The target is the BON domain of an uncharacterized Anaplasma centrale protein encoded in the gshII 5' region. Its binding site combines a helical surface with a neighbouring strand.

Target sequence: DDAAILIKINKELFQHGIFSSITVRVSEGRVLLTGTVDSPDKRLKAERVAWQQSEVKEVVNEIAVDK

Starting nanobody sequence: EVQLVESGGGLVQPGRSLTLSCAASGFTFDDNIMGWYRQAPGKQRELVAAINSDGTRYADSVKGRFTISRDNAKNSIYLQMNSLRPEDTALYYCALWGVPTLSGIVTNEIYWGQGTQVTVSS

The two are predicted to dock like this:
Amino acid sequence: DDAAILIKINKELFQHGIFSSITVRVSEGRVLLTGTVDSPDKRLKAERVAWQQSEVKEVVNEIAVDK
Amino acid sequence: EVQLVESGGGLVQPGRSLTLSCAASGFTFDDNIMGWYRQAPGKQRELVAAINSDGTRYADSVKGRFTISRDNAKNSIYLQMNSLRPEDTALYYCALWGVPTLSGIVTNEIYWGQGTQVTVSS
């Protein structure tokens, strides 16, 4: 369920404090991450959060790092 | 169908308190993130506070003065604003991340309310 995947990802992003700068789109178990963060660590964390969801089939990380 | 209705804004003197309310409809509350942003004239919209089922987050500028809370039975969030300063003057927006009831492409786009004005001035 794509909505369930999104909810779980949002919850984890909230816990890590990076939810407000990242847009998550989910379709057929495929996750697209976009937005802008201020460090590569935050970009990587968002990708790991997405892959941690067992229902996720693919993660495309298009998050930009700016400053 | 998602609607966010803010209320509680007004003109108050520095040091006073206000409580903002946001009633949400058009979806079922779950682990959605909700919160408050504000935008002062000539400035970018900034996050003030956010809440989900696990906890709360605050901007540094409001920690210790503002408290966000949530009432799932009323599908509402609140912002208690104490010790108000002129710098808190802004249009305050209720925000909702994600719309879990949509089919097809599911996204955590932010839904915005219309805003409620808070003015802190002598």
């Amino acid at each position: 369920d794509d909505a369930a995947i999104l909810i779980k990802i949002n919850k984890e992003l909230f816990q890590h404090g990076i939810f407000s700068s990242i847009t998550v789109r989910v379709s057929e178990g495929r996750v697209l991450l976009t937005g802008t963060v201020d460090s590569p660590d935050k970009r990587l964390k968002a990708e790991r959060v997405a892959w941690q969801q067992s229902e996720v089939k693919e993660v495309v990380n298009e998050i930009a790092v700016d400053k | 169908e998602v609607q966010l209705v803010e209320s509680g804004g007004g003109l108050v003197q520095p040091g006073r308190s206000l409580t903002l309310s946001c009633a949400a409809s058009g979806f079922t509350f779950d682990d959605n993130i909700m919160g408050w942003y504000r935008q002062a004239p000539g400035k970018q919209r900034e996050l003030v506070a956010a809440i989900n089922s696990d906890g709360t987050r605050y901007a540094d500028s409001v920690k210790g003065r503002f408290t966000i809370s949530r009432d799932n039975a009323k599908n509402s969030i609140y912002l208690q604003m104490n010790s108000l300063r002129p710098e808190d003057t802004a249009l305050y927006y209720c925000a909702l991340w994600g719309v879990p009831t949509l089919s097809g492409i599911v996204t955590n786009e932010i839904y915005w309310g219309q805003g409620t004005q808070v003015t802190v001035s002598s």

The target's helical surface offers hydrophobic L6, I7, F14 and F19 among polar N10, K11 and Q15, while its strand contributes V24 to S27. Numbering is sequential along each chain rather than by an antibody scheme, and every swap is in the binder. All structures and effects on binding described here come from computational prediction, not from experiments.

## Variant 1: D54G, T107S

In CDR2, D54 forms a salt bridge with target K11 and a hydrogen bond with Q15. In CDR3, T107 rests against target R25 and hydrogen-bonds to the V24 backbone.

Predicted binding is probably weaker, so the starting design stays. The variant cannot be placed reliably on the target, leaving no contacts to explain why.

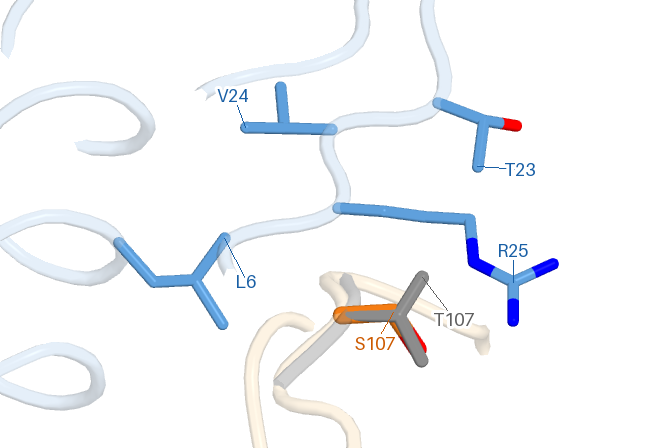
T107S near target V24 and R25, with the old side chain gray, the new one orange and target residues blue. In every panel, a dashed line is a polar contact in that particular model; only those that persist from model to model count as bonds in the text.

## Variant 2: W97F, I105V, T107S

W97 lies against target F19, I105 grazes the target strand, and T107 contacts that strand's V24 and R25.

The prediction is essentially level, and nothing is carried forward. F97 still meets target F19, and V105 settles against R25. S107 keeps the R25 contact without the backbone bond, and binder N108 leaves target L6, so gains and losses may cancel.

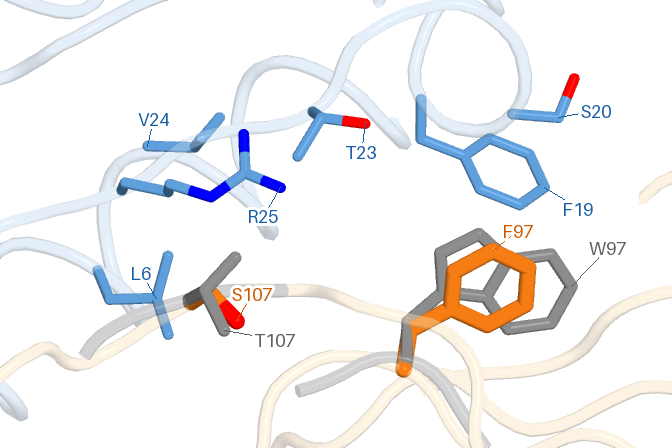
T107S and W97F with target F19, S20, V24 and R25.

## Variant 3: P100V, I105V, T107S

The same swaps beside target R25 now accompany a change at P100, which only brushes target A3.

This variant comes out ahead in the prediction and becomes the best design so far. V100 has no stable target contact, but binder V99 reaches target L6, V105 meets target R25, and the G104 backbone bonds to target S27. Some packing against target N10 and L6 is lost. Removing proline may let CDR3 settle differently, though no variant tests that swap alone.

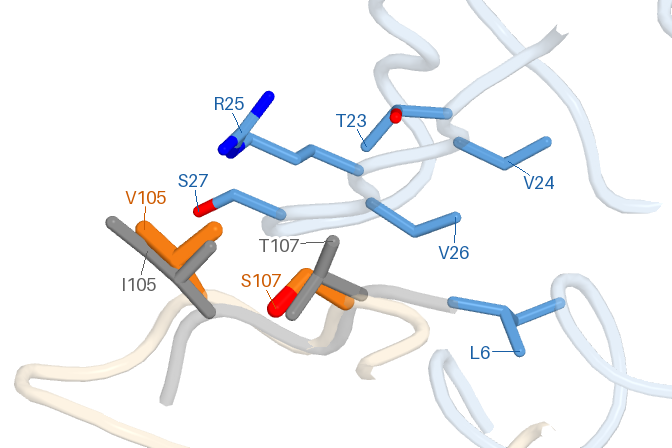
T107S and I105V along target V24, R25, V26 and S27.

## Variant 4: A50M, V105H, N108W

A50 touches target F19 and V105 touches target R25. N108 sits against target T23 and bonds to the V24 backbone through both its side chain and its main chain.

Predicted affinity decreases, and the swaps are dropped. M50 adds target F14, H105 trades target R25 for S27, and W108 reaches target L6, N10 and F19 while keeping only the main-chain bond. Binder W97 loses target S20. The added bulk may fit poorly despite touching more surface.

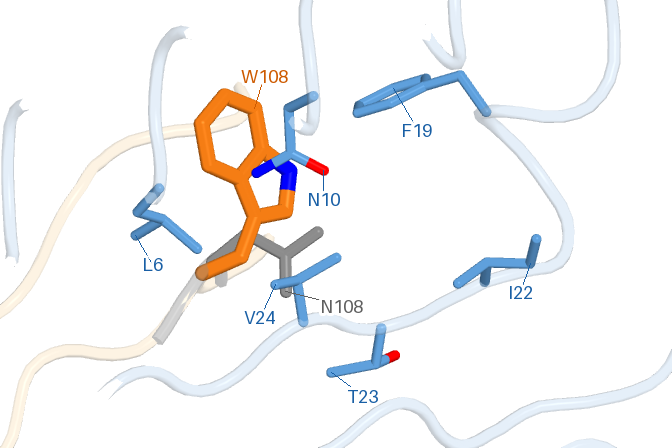
N108W among target L6, N10, F19 and V24.

## Variant 5: I33F, W97S, V105M

I33 lies against target F14 and F19, W97 against target F19 and S20, and V105 against target R25.

The variant underperforms in silico and is set aside. F33 and M105 keep their partners, but S97 has none, and binder D54 and R57 lose their bonds to target Q15. Other binder residues take over target S20, so removing the aromatic ring beside F19 is a plausible cost.

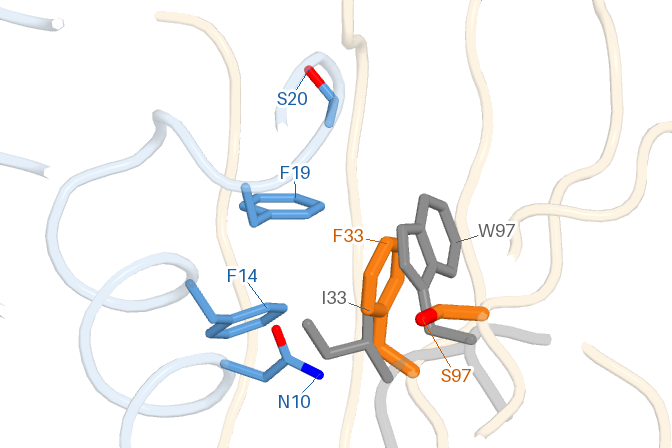
I33F and W97S with target F14, F19 and S20.

## Variant 6: N52M, S107Y

N52 contacts target F14, and S107 contacts target R25.

Predicted binding is stronger, and both swaps join the best design so far. M52 spans target K11 and F14, while Y107 stays against target R25. Methionine may suit the phenyl ring and lysine's hydrocarbon stem, and tyrosine offers arginine a broad face. Either could outweigh the hydrogen bonds lost from binder D54 to target Q15 and from binder N108 to target V24.

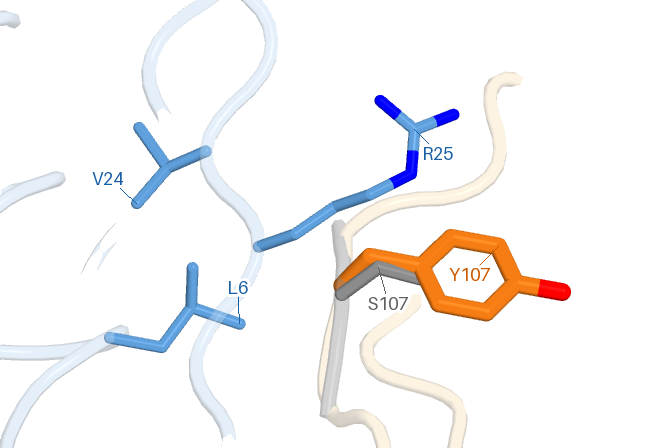
S107Y beside target L6, V24 and R25.

## Variant 7: M52I, V105A, Y107V

M52 bridges target K11 and F14, while V105 and Y107 both lean on target R25.

This combination comes out behind in the prediction and is not kept. The new residues retain the same partners, but the smaller pair probably covers R25 less well. Bonds from binder R57 to target Q15 and G104 to target S27 disappear, as does framework L47's contact with target F19, although binder D31 gains a salt bridge to target K11.

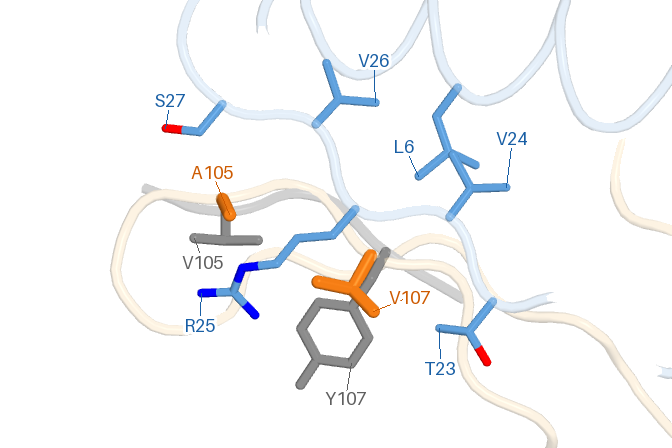
Y107V and V105A along target V24, R25, V26 and S27.

## Variant 8: A50V, R57W, G104L

A50 touches target F14 and F19. R57 lies across target F14, Q15 and G17, bonding to the F14 and Q15 backbone. G104 bonds through its own backbone to target S27.

Predicted binding weakens, so the best design so far stands. L104 preserves its bond, but V50 and W57 touch only target F14. Binder I33 loses target F14 and L47 loses target F19, suggesting a disturbed fit around this aromatic pair.

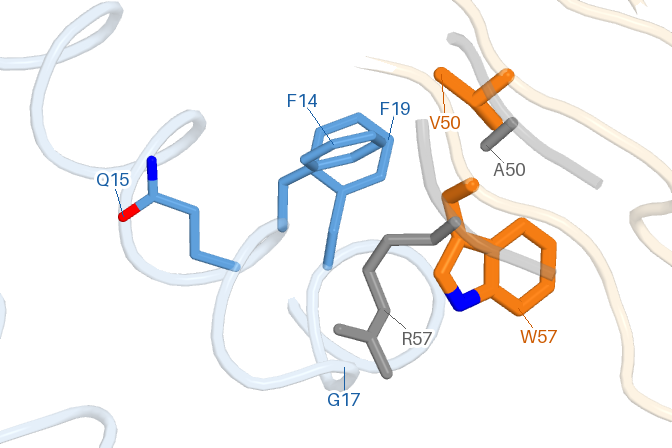
R57W and A50V with target F14, Q15, G17 and F19.

## Variant 9: D54Q, V105Q

D54 now only skims target K11, and V105 rests on target R25.

The pair underperforms in silico and is discarded. Q54 contacts target K11 and bonds to Q15, while Q105 replaces packing against target R25 with a hydrogen bond. These contacts do not readily explain the result, though exposed polar bonds must compete with water and may not repay lost hydrophobic contact.

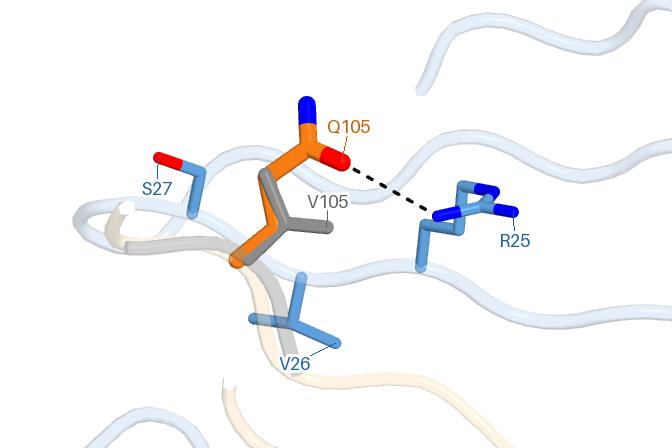
V105Q beside target R25, V26 and S27.

## Variant 10: Y107D, N108V

Y107 lies against target R25, and N108 now hydrogen-bonds to target N10.

Predicted affinity decreases, and neither swap stays. D107 forms a salt bridge with target R25, as binder D54 does with target K11. V108 touches target L6 but cannot make the side-chain bond to N10. The charge pairs apparently fail to compensate for losing that bond, the tyrosine ring, or both.

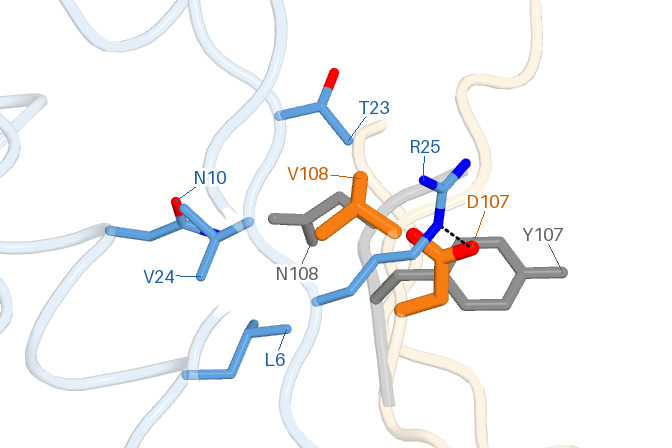
Y107D and N108V with target L6, N10 and R25.

## Variant 11: D54W, V106N, Y107V

D54 grazes target K11, and Y107 contacts target R25. V106 nestles against target D2, A3 and L6 while pairing backbone to backbone with V26.

The variant falls far behind in the prediction and is rejected. No dependable bound arrangement emerges, so its contacts are unknown. Polar asparagine at a largely hydrophobic spot is one suspect, but the other swaps may contribute.

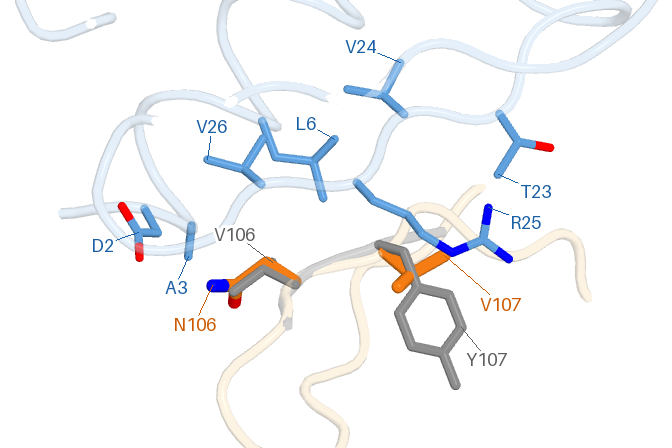
V106N and Y107V with target D2, A3, L6, R25 and V26.

## Variant 12: G55W, R57A, V106M

G55 makes only glancing contact with target F14. R57 holds the backbone of target F14 and Q15, and V106 sits against target D2, A3 and L6.

Predicted binding is far weaker, and the swaps are dropped. W55 reaches target F14 and Q15, but A57 gives up nearly all of arginine's contacts. M106 keeps the backbone pairing yet loses target L6, and binder N108 loses its bond to target N10. This steep decline and the previous one both involve replacing V106, which suggests, without proving, that valine's compact shape matters.

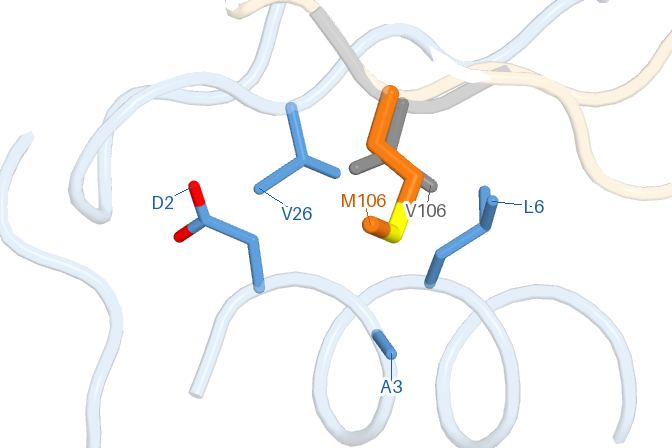
V106M among target D2, A3, L6 and V26.

## Variant 13: D30S, D54V, R57Y

D30 in CDR1 has no lasting target contact, D54 brushes target K11, and R57 spans target F14, Q15 and G17.

This variant slightly outperforms the best design so far in silico and replaces it. S30 remains free, V54 meets target K11 and Q15, and Y57 contacts target F14, G17 and F19. Binder D31 regains its salt bridge with target K11. Better hydrophobic coverage may just outweigh the loss of arginine's hydrogen bonds.

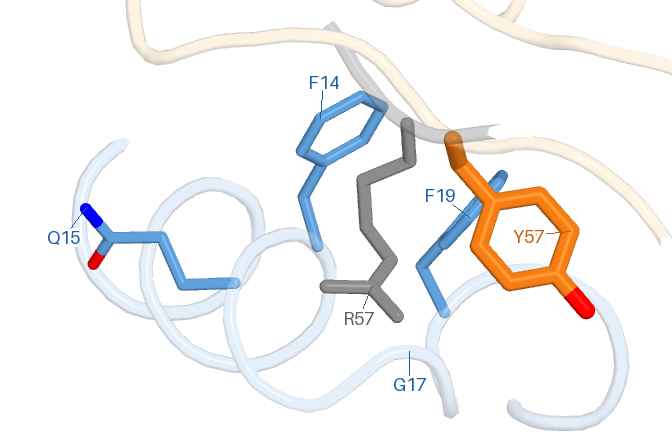
R57Y with target F14, Q15, G17 and F19.

## Variant 14: V54D, V105I

Both swaps restore starting residues, replacing V54 against target K11 and Q15, and V105 against target R25.

Predicted affinity probably decreases, so both valines stay. I105 still touches target R25, but D54 finds no steady partner. Binder D31 also loses target I7, and Y57 loses target F19. This tentatively supports valine at 54, although the swaps are not separated.

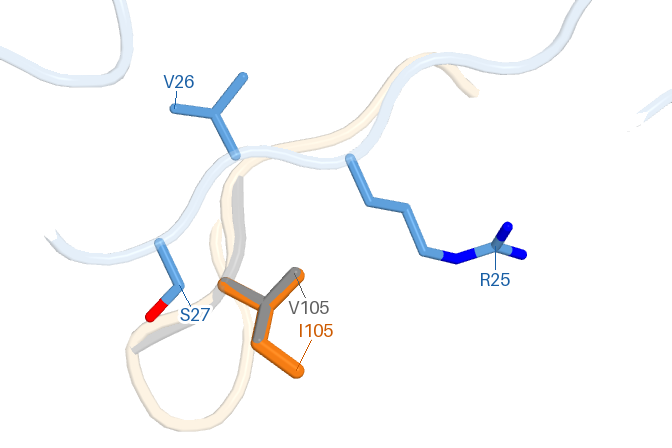
V105I beside target R25, V26 and S27.

## The final design and what the target favors

Variant 13 is the best overall, carrying D30S, N52M, D54V, R57Y, P100V, I105V and T107Y relative to the start. Its predicted binding is far stronger than the starting design's, and its interface is modelled with moderate confidence.

Final sequence: EVQLVESGGGLVQPGRSLTLSCAASGFTFSDNIMGWYRQAPGKQRELVAAIMSVGTYYADSVKGRFTISRDNAKNSIYLQMNSLRPEDTALYYCALWGVVTLSGVVYNEIYWGQGTQVTVSS

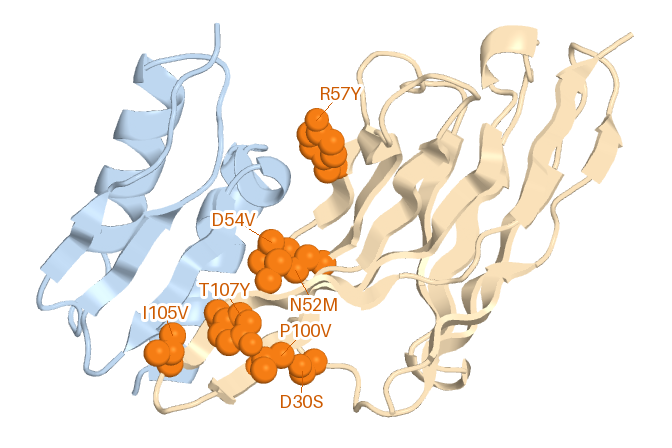
The final complex, with the target pale blue, the binder pale orange and side chains that differ from the start as orange spheres.

Because swaps come in groups, preferences at single positions are inferences. Around target F14 and F19, the predictions favor a fitted hydrophobic surface: binder I33 and L47, small A50, flexible M52, and aromatic residues at 57 and 97. Target K11 appears well served by a charge partner at binder D31 and nonpolar contact from M52 and V54.

Along the strand, the predictions favor compact binder V106, seated against target L6 and backbone-paired with V26. They also favor binder V105 and Y107 against target R25, the G104 backbone bond to target S27, and polar N108 facing target N10.

The predictions argue against combinations that replace binder V106, enlarge A50, strip the ring from 97 or 107, or put polar residues at 105 and hydrophobic ones at 108. An added salt bridge or hydrogen bond is no assurance of stronger predicted binding when nearby packing is given up.